# Editing an antibody against a glutaredoxin domain-containing protein

The target was a glutaredoxin domain-containing protein from Magnoliopsida: MADRLAKLSAEKAVVIFTMSQCSMSHTVASLFSDLGVCAAVHELDKDPWGRDMERELARRLGRSPPVPAVFIGGKLIGSTDRVMSLHLSGKLVPMLKGAGAMWL

The starting antibody Fv, with its heavy chain (HC) and light chain (LC) each numbered sequentially: VH: QVQLVQSGAEVKKPGASVKVSCKASGYTFTNYYMHWVRQAPGQGLEWIGYIFPYYGITYYNQKFKNRVTMTRDTSTSTAYMELSRLRSEDTAVYYCARQIPGPSEGDEEYIIWGQGTTLTVSS VL: DIQMTQSPSSLSASVGDRVTITCKASQSDYDDDDNDLNWYQQKPGKAPKLLIYAASYLQSGVPSRFSGSGSGTDFTLTISPVQAEDFATYYCQQHMDLPATFGAGTKLELK

The two are predicted to dock like this:
């Protein structure tokens, strides 16, 4: 069976894995929306394989809980702090363009 | 006329807390990062953290993470930094600084500093 | 964390001189052309003033005798020719990776 995490993480230019109680994921999705990008949001606590995916994300990010976990162009970028760091430094928009998320 | 005006000097005892304010004018407060930086007497500059006021998202230098809280009031365009469990080595000038998020367009000043707030922590 | 090593810690110069201040990052984050580095001037009792951002971009209103160069780990501020008002302390600051960090400063003094 193909890796479910790999499939879901590549379904759109921006994919956010979260928990249903995580308000920070909606804040991060709003940042992308304000940049003109619609993120796919996956709630791990509502997925039959959510525990296995959460464990794998925690391993890759070195933190628990690993959410929100953000993928751009199928690549794991990190969580909120990484997204905001990229935004502050002016690197987020070029990354989104390279992933085909923005026309400009 | 972008301006950051900080609250006045503070004198505190060890173990107390301080809350410094930074009132912004001349720009859209919520669209720009607000940093806090300090400078102990005769020393260099030390970054404390930032807040992005639109979302209230913060990032703290790990050195201060358990003692610092950054907040804002968007209705008054004011950022706040609170530092708790004060020690004598927290004696410093505390600055707010506004930074443009990227990508930058136009001729706005990239970073603008407040005038500083002197904190003295002494027994 | 990225540490910034700034050198020299102080230097003496005359009006008209060319001076060079360097900052070296302990590591490069993400790629070799990372240039999220600022240069500040600070005079006693005053807040820092931004001179250069993104390693080489001159802030509006800053005289062209200030210039910055470098990317990755090695960055340079050059002042040429030095003027009387340039005697101050200079700091680099990186925000290539958080926490943002400053160099220890370089005091430029009149010879």

Nothing was measured at the bench; every structure and every effect on binding was a computed prediction.

## Trial 1: HC Y54K

With HC Y54K, the complex was predicted to be far tighter than with the starting design. The tyrosine, in CDR-H2, had only grazed target Asp34, whereas the positively charged lysine formed a salt bridge with it. The gain may have come from that pairing, from removing a bulky ring that did little beside an acidic residue, or from both. This variant became the current lead.

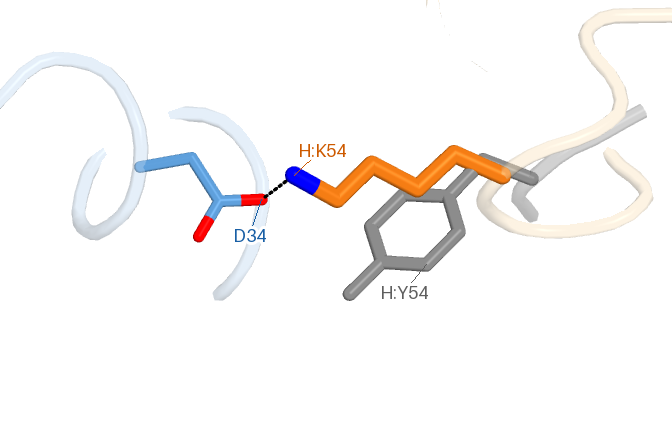
HC Y54K beside target Asp34, with the old side chain in gray, the new one in orange and the target residue in blue. Throughout, dashed lines are the polar contacts of just the one model drawn; the text follows the consensus of the predictions, so the two can differ.

## Trial 2: HC Y33D

Next came HC Y33D, which greatly diminished predicted binding. This CDR-H1 tyrosine had rested against target Met84, His87 and Leu88, while hydrogen bonding to His87 and the backbone of Met84. The aspartate variant could not be placed reliably on the target, so its contacts were unknown. A short, charged side chain probably could neither cover that largely nonpolar patch nor reach the same hydrogen bond partners. The edit was dropped.

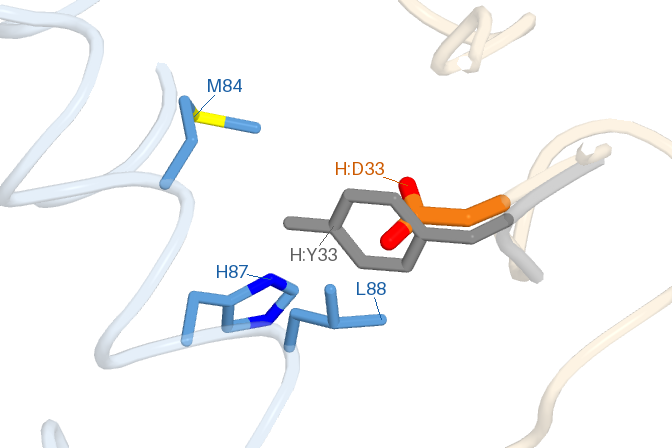
HC Y33D laid onto the earlier design's pose, with target Met84, His87 and Leu88.

## Trial 3: HC Y55L

In the HC Y55L variant, modelled recognition of the target was intact. The CDR-H2 tyrosine had lain against target Thr27, Ser30 and Leu31 and hydrogen bonded to target Asp34. Leucine kept only the packing with Thr27 and Leu31. Nearby, HC Lys54 lost its salt bridge and HC Ile57 lost touch with target Met24. That these losses cost so little suggested that the retained packing mattered more than the polar links to Asp34. The current lead stayed as it was.

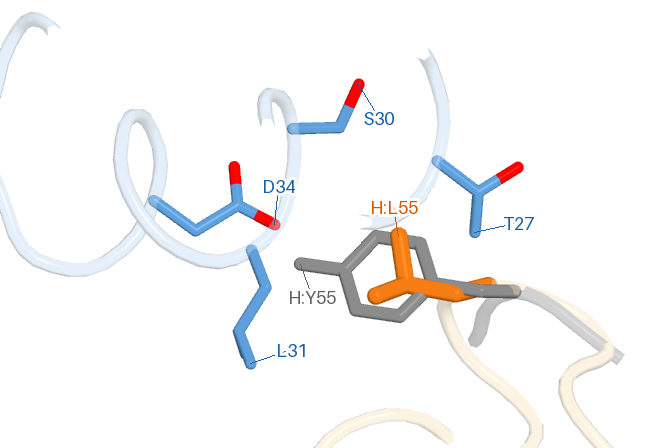
HC Y55L with target Thr27, Ser30, Leu31 and Asp34.

## Trial 4: LC D29Q

LC D29Q did not appreciably move predicted binding. Neither the aspartate nor the glutamine at this CDR-L1 position kept up a contact with the target, which probably explained why removing the negative charge mattered so little. The edit was not carried forward.

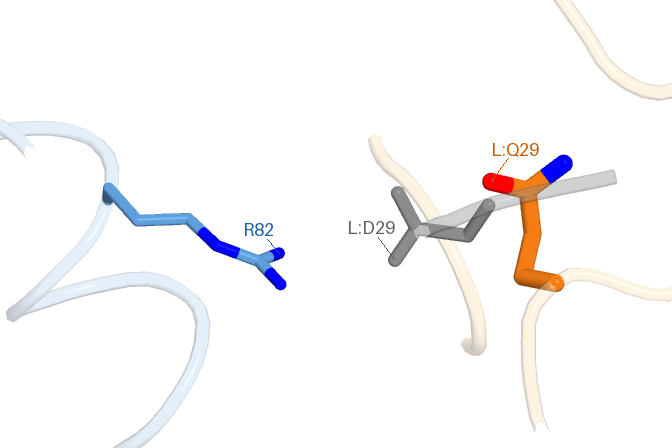
LC D29Q with target Arg82.

## Trial 5: LC A100Y

Compared with the current lead, LC A100Y was predicted to enhance affinity. The small alanine in CDR-L3 had made no lasting contact, but tyrosine reached far enough to hydrogen bond to target Ser85 and lean on target Leu88. A nonpolar ring tipped with a hydroxyl seemed well suited to a helix surface where a leucine sat beside a serine. Elsewhere, HC Tyr55 gained a hydrogen bond to the backbone of target Ser30. The edit joined HC Y54K in the current lead.

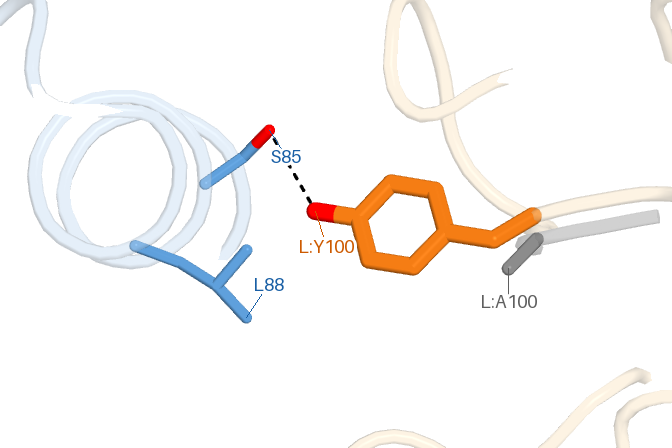
LC A100Y with target Ser85 and Leu88.

## Trial 6: HC Y55L

The complex bearing HC Y55L, now alongside LC Tyr100, was predicted to be about as tight as that of the current lead. Leucine again packed against target Thr27 and Leu31. It gave up the tyrosine's packing with target Ser30, along with the hydrogen bonds to that residue's backbone and to target Asp34. A medium-sized hydrophobic side chain appeared to be enough for this stretch of helix, but it offered no advantage, and tyrosine remained.

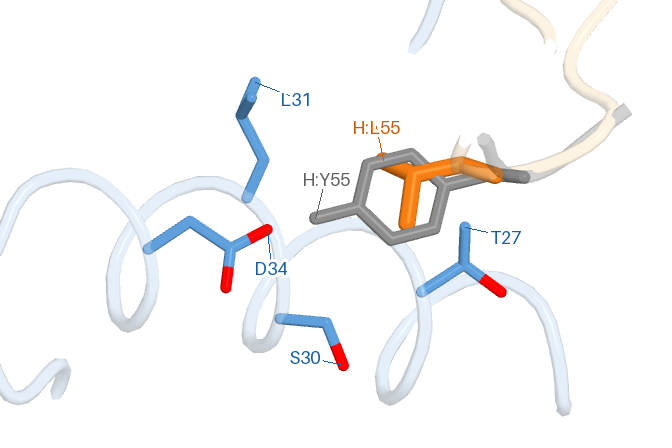
HC Y55L beside target Thr27, Ser30, Leu31 and Asp34.

## Trial 7: HC G102Y

This trial examined HC G102Y, and computed binding fell sharply. In the current lead, this CDR-H3 glycine formed a backbone-to-backbone hydrogen bond with target Leu88. Tyrosine lost that bond and lay against target Val93 instead. Having no side chain, glycine can approach closely and adopt backbone angles that other residues find costly, and the loop may have depended on that freedom. Glycine was retained.

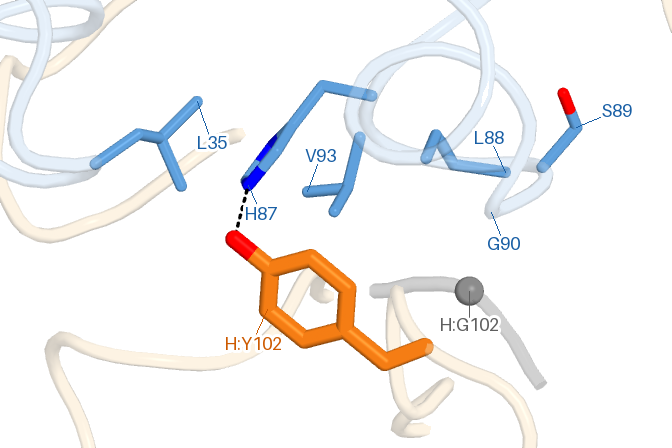
HC G102Y with target residues including His87, Leu88, Gly90 and Val93.

## Trial 8: LC Y30W

In the LC Y30W variant, predicted recognition of the target was essentially unchanged. The CDR-L1 tyrosine had packed against target Arg82, and tryptophan did the same. Either aromatic ring can offer a flat face to an arginine, and the larger one found no additional partner. The current lead kept its tyrosine.

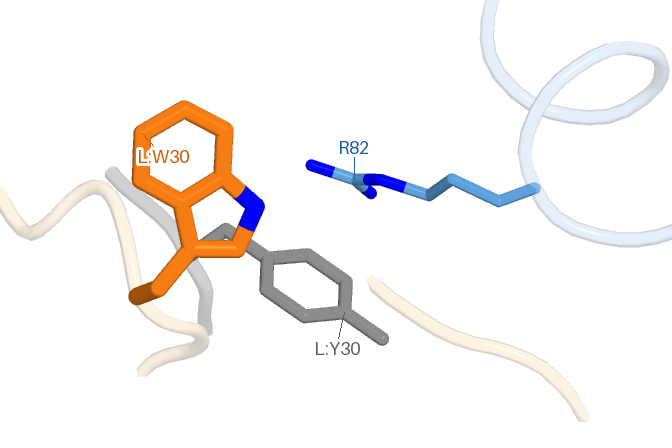
LC Y30W with target Arg82.

## Trial 9: HC I100P

HC I100P improved predicted binding. Isoleucine and proline alike merely brushed target Leu88, so direct contacts at this CDR-H3 position did not explain the gain. Elsewhere, LC Leu98 began to pack against target Asp81, and HC Tyr55 lost its hydrogen bond to the backbone of target Ser30.

Proline restricts the backbone, so one possibility was that it held the loop in a shape suited to the target. The edit was carried forward with HC Y54K and LC A100Y.

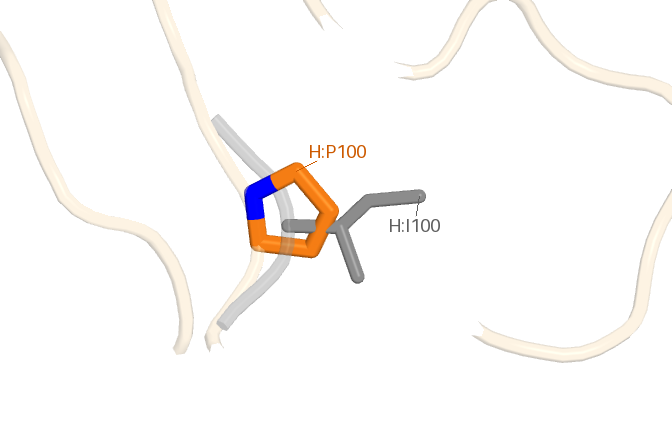
HC I100P, with no target residue close enough to be drawn.

## Trial 10: HC Y33L

Relative to the current lead, HC Y33L was predicted to reduce affinity severely. The tyrosine had combined packing across target Met84, His87 and Leu88 with hydrogen bonds to Met84 and His87, and no dependable binding arrangement emerged for the leucine variant. Leucine is hydrophobic but has neither a flat ring nor a hydroxyl, so nonpolar character alone seemed insufficient here. The edit was set aside.

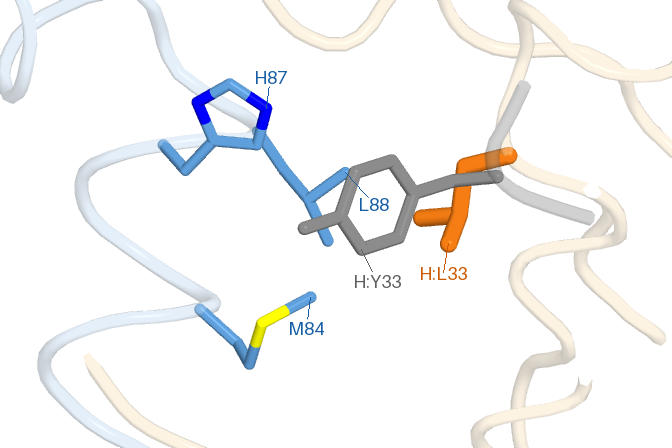
HC Y33L with target Met84, His87 and Leu88.

## Trial 11: LC Y30W

With LC Y30W added to the design that now carried HC Pro100, the complex was expected to be neither tighter nor looser. Tryptophan once more took over the tyrosine's contact with target Arg82 and added nothing else. The change in CDR-H3 had apparently created no use for a bigger ring in CDR-L1, and the current lead was unchanged.

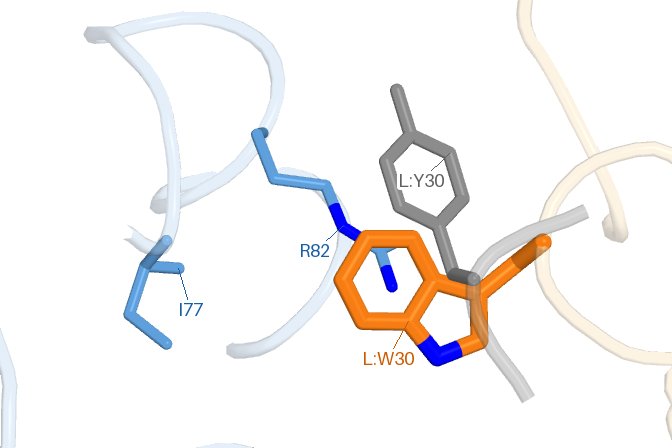
LC Y30W with target Ile77 and Arg82.

## Trial 12: HC K54H

Here the edit was HC K54H, and modelled binding was largely unaffected. The lysine's salt bridge with target Asp34 gave way to a hydrogen bond from histidine to the same residue. Histidine is mostly uncharged at neutral pH, which suggested that this position did not need a full positive charge. Lysine stayed in the current lead.

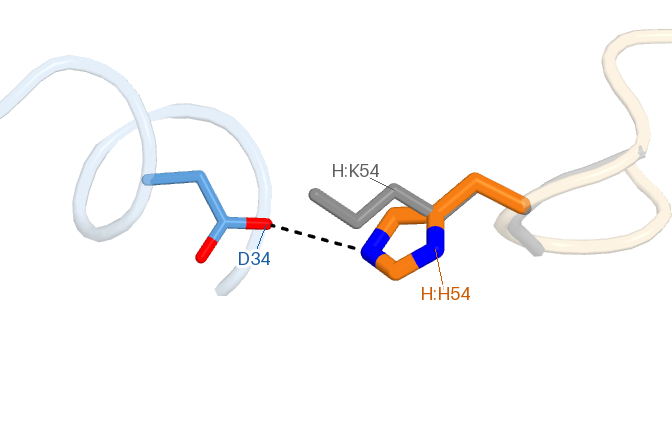
HC K54H with target Asp34.

## Trial 13: HC Y33R

In the HC Y33R variant, predicted recognition of the target was far poorer. Its position on the target was too uncertain to show what replaced the tyrosine's contacts with target Met84, His87 and Leu88. Arginine has length and can donate hydrogen bonds, but it is flexible and its charge is costly to bury. Together with the aspartate and leucine results, this pointed to a need for tyrosine's combination of ring and hydroxyl. The edit was not kept.

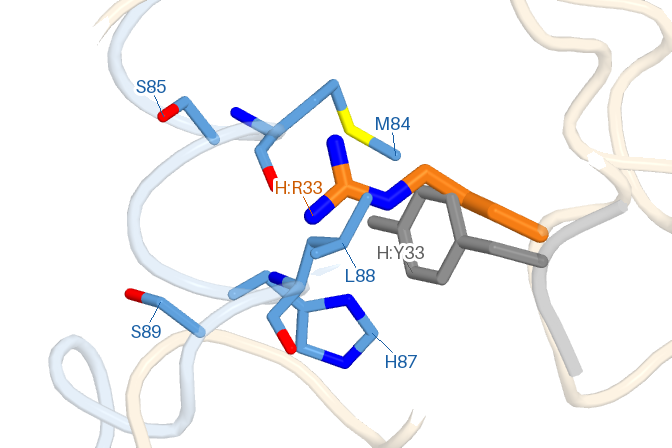
HC Y33R laid onto the earlier design's pose, with target Met84, Ser85, His87, Leu88 and Ser89.

## Trial 14: HC K54N

HC K54N left predicted binding about where it was. Asparagine made only glancing contact with target Asp34, so the salt bridge disappeared at no clear cost. This put the first trial in a different light: since lysine, histidine and asparagine fared alike, the large gain from HC Y54K may have owed more to removing tyrosine than to pairing charges. The current lead kept lysine.

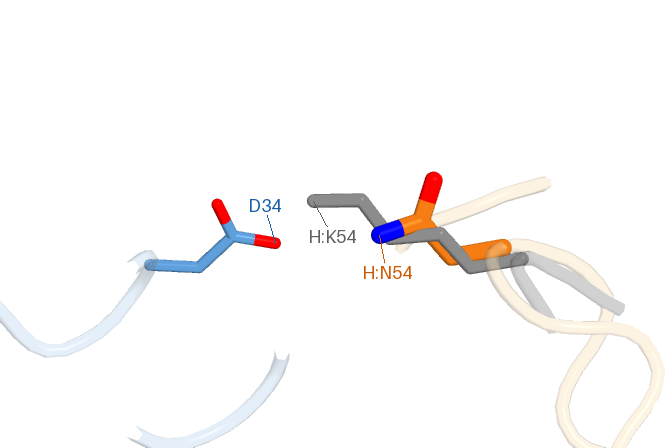
HC K54N with target Asp34.

## Trial 15: HC P101Y

Against the current lead, HC P101Y was predicted to reduce affinity by a wide margin. The CDR-H3 proline had sat against target His87, and tyrosine touched both His87 and Leu88. HC Gly102 gained a backbone hydrogen bond with target His87, while HC Tyr50 lost its packing against target Leu88. The added contacts may have come at the price of a rearranged loop that lacked proline's stiffness. The edit was dropped.

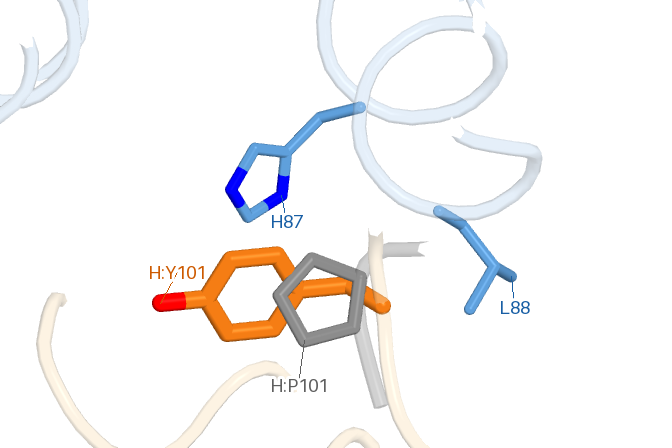
HC P101Y with target His87 and Leu88.

## Trial 16: LC Y30D

The complex bearing LC Y30D was predicted to be much like the current lead's in strength. Although aspartate can pair with arginine, it formed no stable contact where tyrosine had rested on target Arg82. LC Leu98 also lost its packing against target Asp81. Neither contact seemed to contribute much, and the current lead stood.

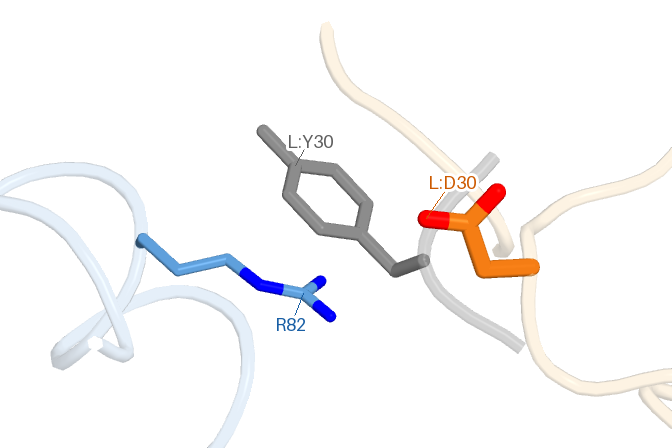
LC Y30D with target Arg82.

## Trial 17: HC G102A

When HC G102A was examined, predicted binding was diminished. Alanine only skimmed target His87, Leu88 and Gly90, and the glycine's backbone hydrogen bond to Leu88 was lost. A new backbone bond between HC Pro101 and target Gly90 apparently did not compensate. The penalty was smaller than with tyrosine, but even a methyl group seemed enough to disturb the loop's fit. Glycine stayed.

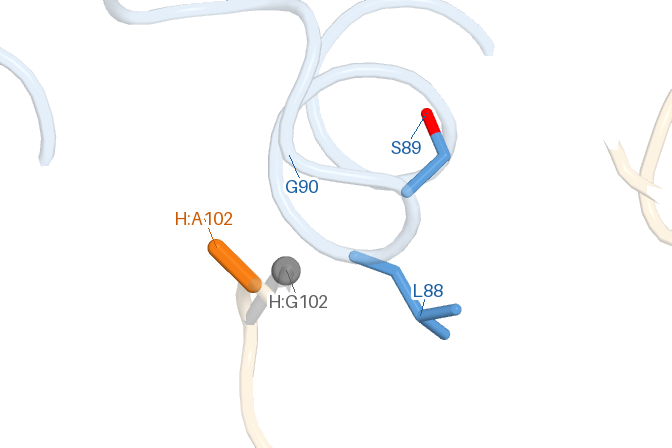
HC G102A with target Leu88, Ser89 and Gly90.

## Trial 18: HC P101A

In the HC P101A variant, computed recognition of the target was much poorer. Alanine packed against target His87 just as proline had, so the contacts did not account for the loss. With both a small and a large replacement faring badly, the likelier explanation was that proline's constrained backbone shaped CDR-H3. The edit was not carried forward.

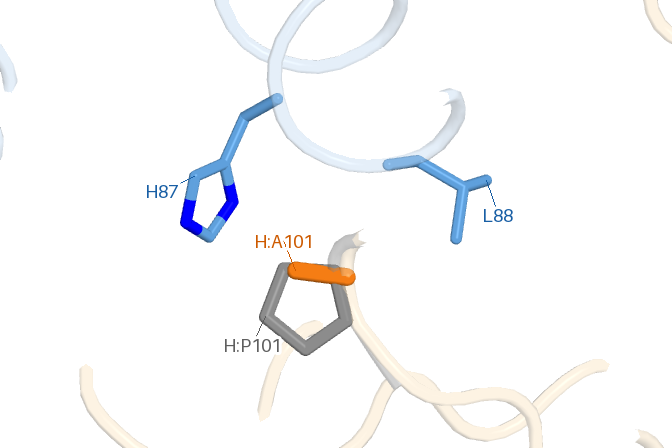
HC P101A with target His87 and Leu88.

## The design with HC Y54K, HC I100P and LC A100Y

The best design in the series combined HC Y54K, HC I100P and LC A100Y. It was predicted to bind far better than the start, and its interface was modelled with confidence.

Its sequence was: VH: QVQLVQSGAEVKKPGASVKVSCKASGYTFTNYYMHWVRQAPGQGLEWIGYIFPKYGITYYNQKFKNRVTMTRDTSTSTAYMELSRLRSEDTAVYYCARQPPGPSEGDEEYIIWGQGTTLTVSS VL: DIQMTQSPSSLSASVGDRVTITCKASQSDYDDDDNDLNWYQQKPGKAPKLLIYAASYLQSGVPSRFSGSGSGTDFTLTISPVQAEDFATYYCQQHMDLPYTFGAGTKLELK

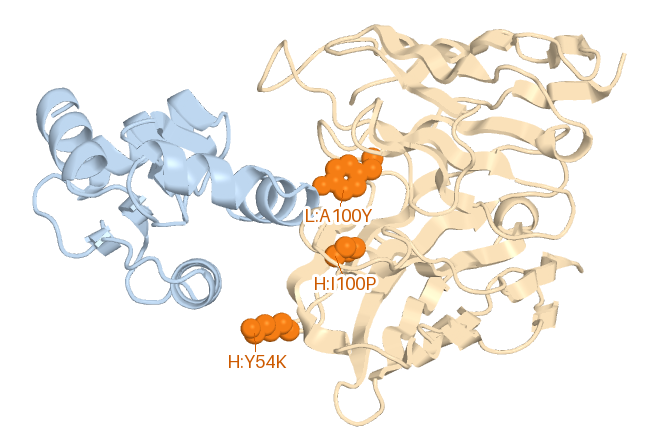
The whole final complex, with the target in pale blue, the binder in pale orange and the side chains of HC Y54K, HC I100P and LC A100Y as orange spheres.

## What this target wanted from a binder

The predictions favored a binder centred on the target helix carrying Met84, Ser85, His87 and Leu88. Tyrosines at HC 33 and LC 100 suited it, each supplying both packing and hydrogen bonding, with HC Tyr50, Phe52 and Gln99 touching the same patch. In CDR-H3, they favored HC Pro100, Pro101 and Gly102, probably because a stiff segment followed by glycine brought the loop's backbone up to the target's.

Along the target helix bearing Thr27, Leu31 and Asp34, the preferences were looser. HC 55 accepted tyrosine or leucine, and HC 54 did well with polar lysine, histidine or asparagine, with no apparent need for a salt bridge. LC 29 and LC 30, near target Arg82, were indifferent to the edits tried.

The predictions argued against tyrosine at HC 54, against replacing HC Tyr33 or Pro101, and against adding a side chain at HC 102. Extra bulk was favored at LC 100, where it reached the target across a gap, but not at HC 101 or 102, where preserving the loop's shape seemed to matter more than making new contacts.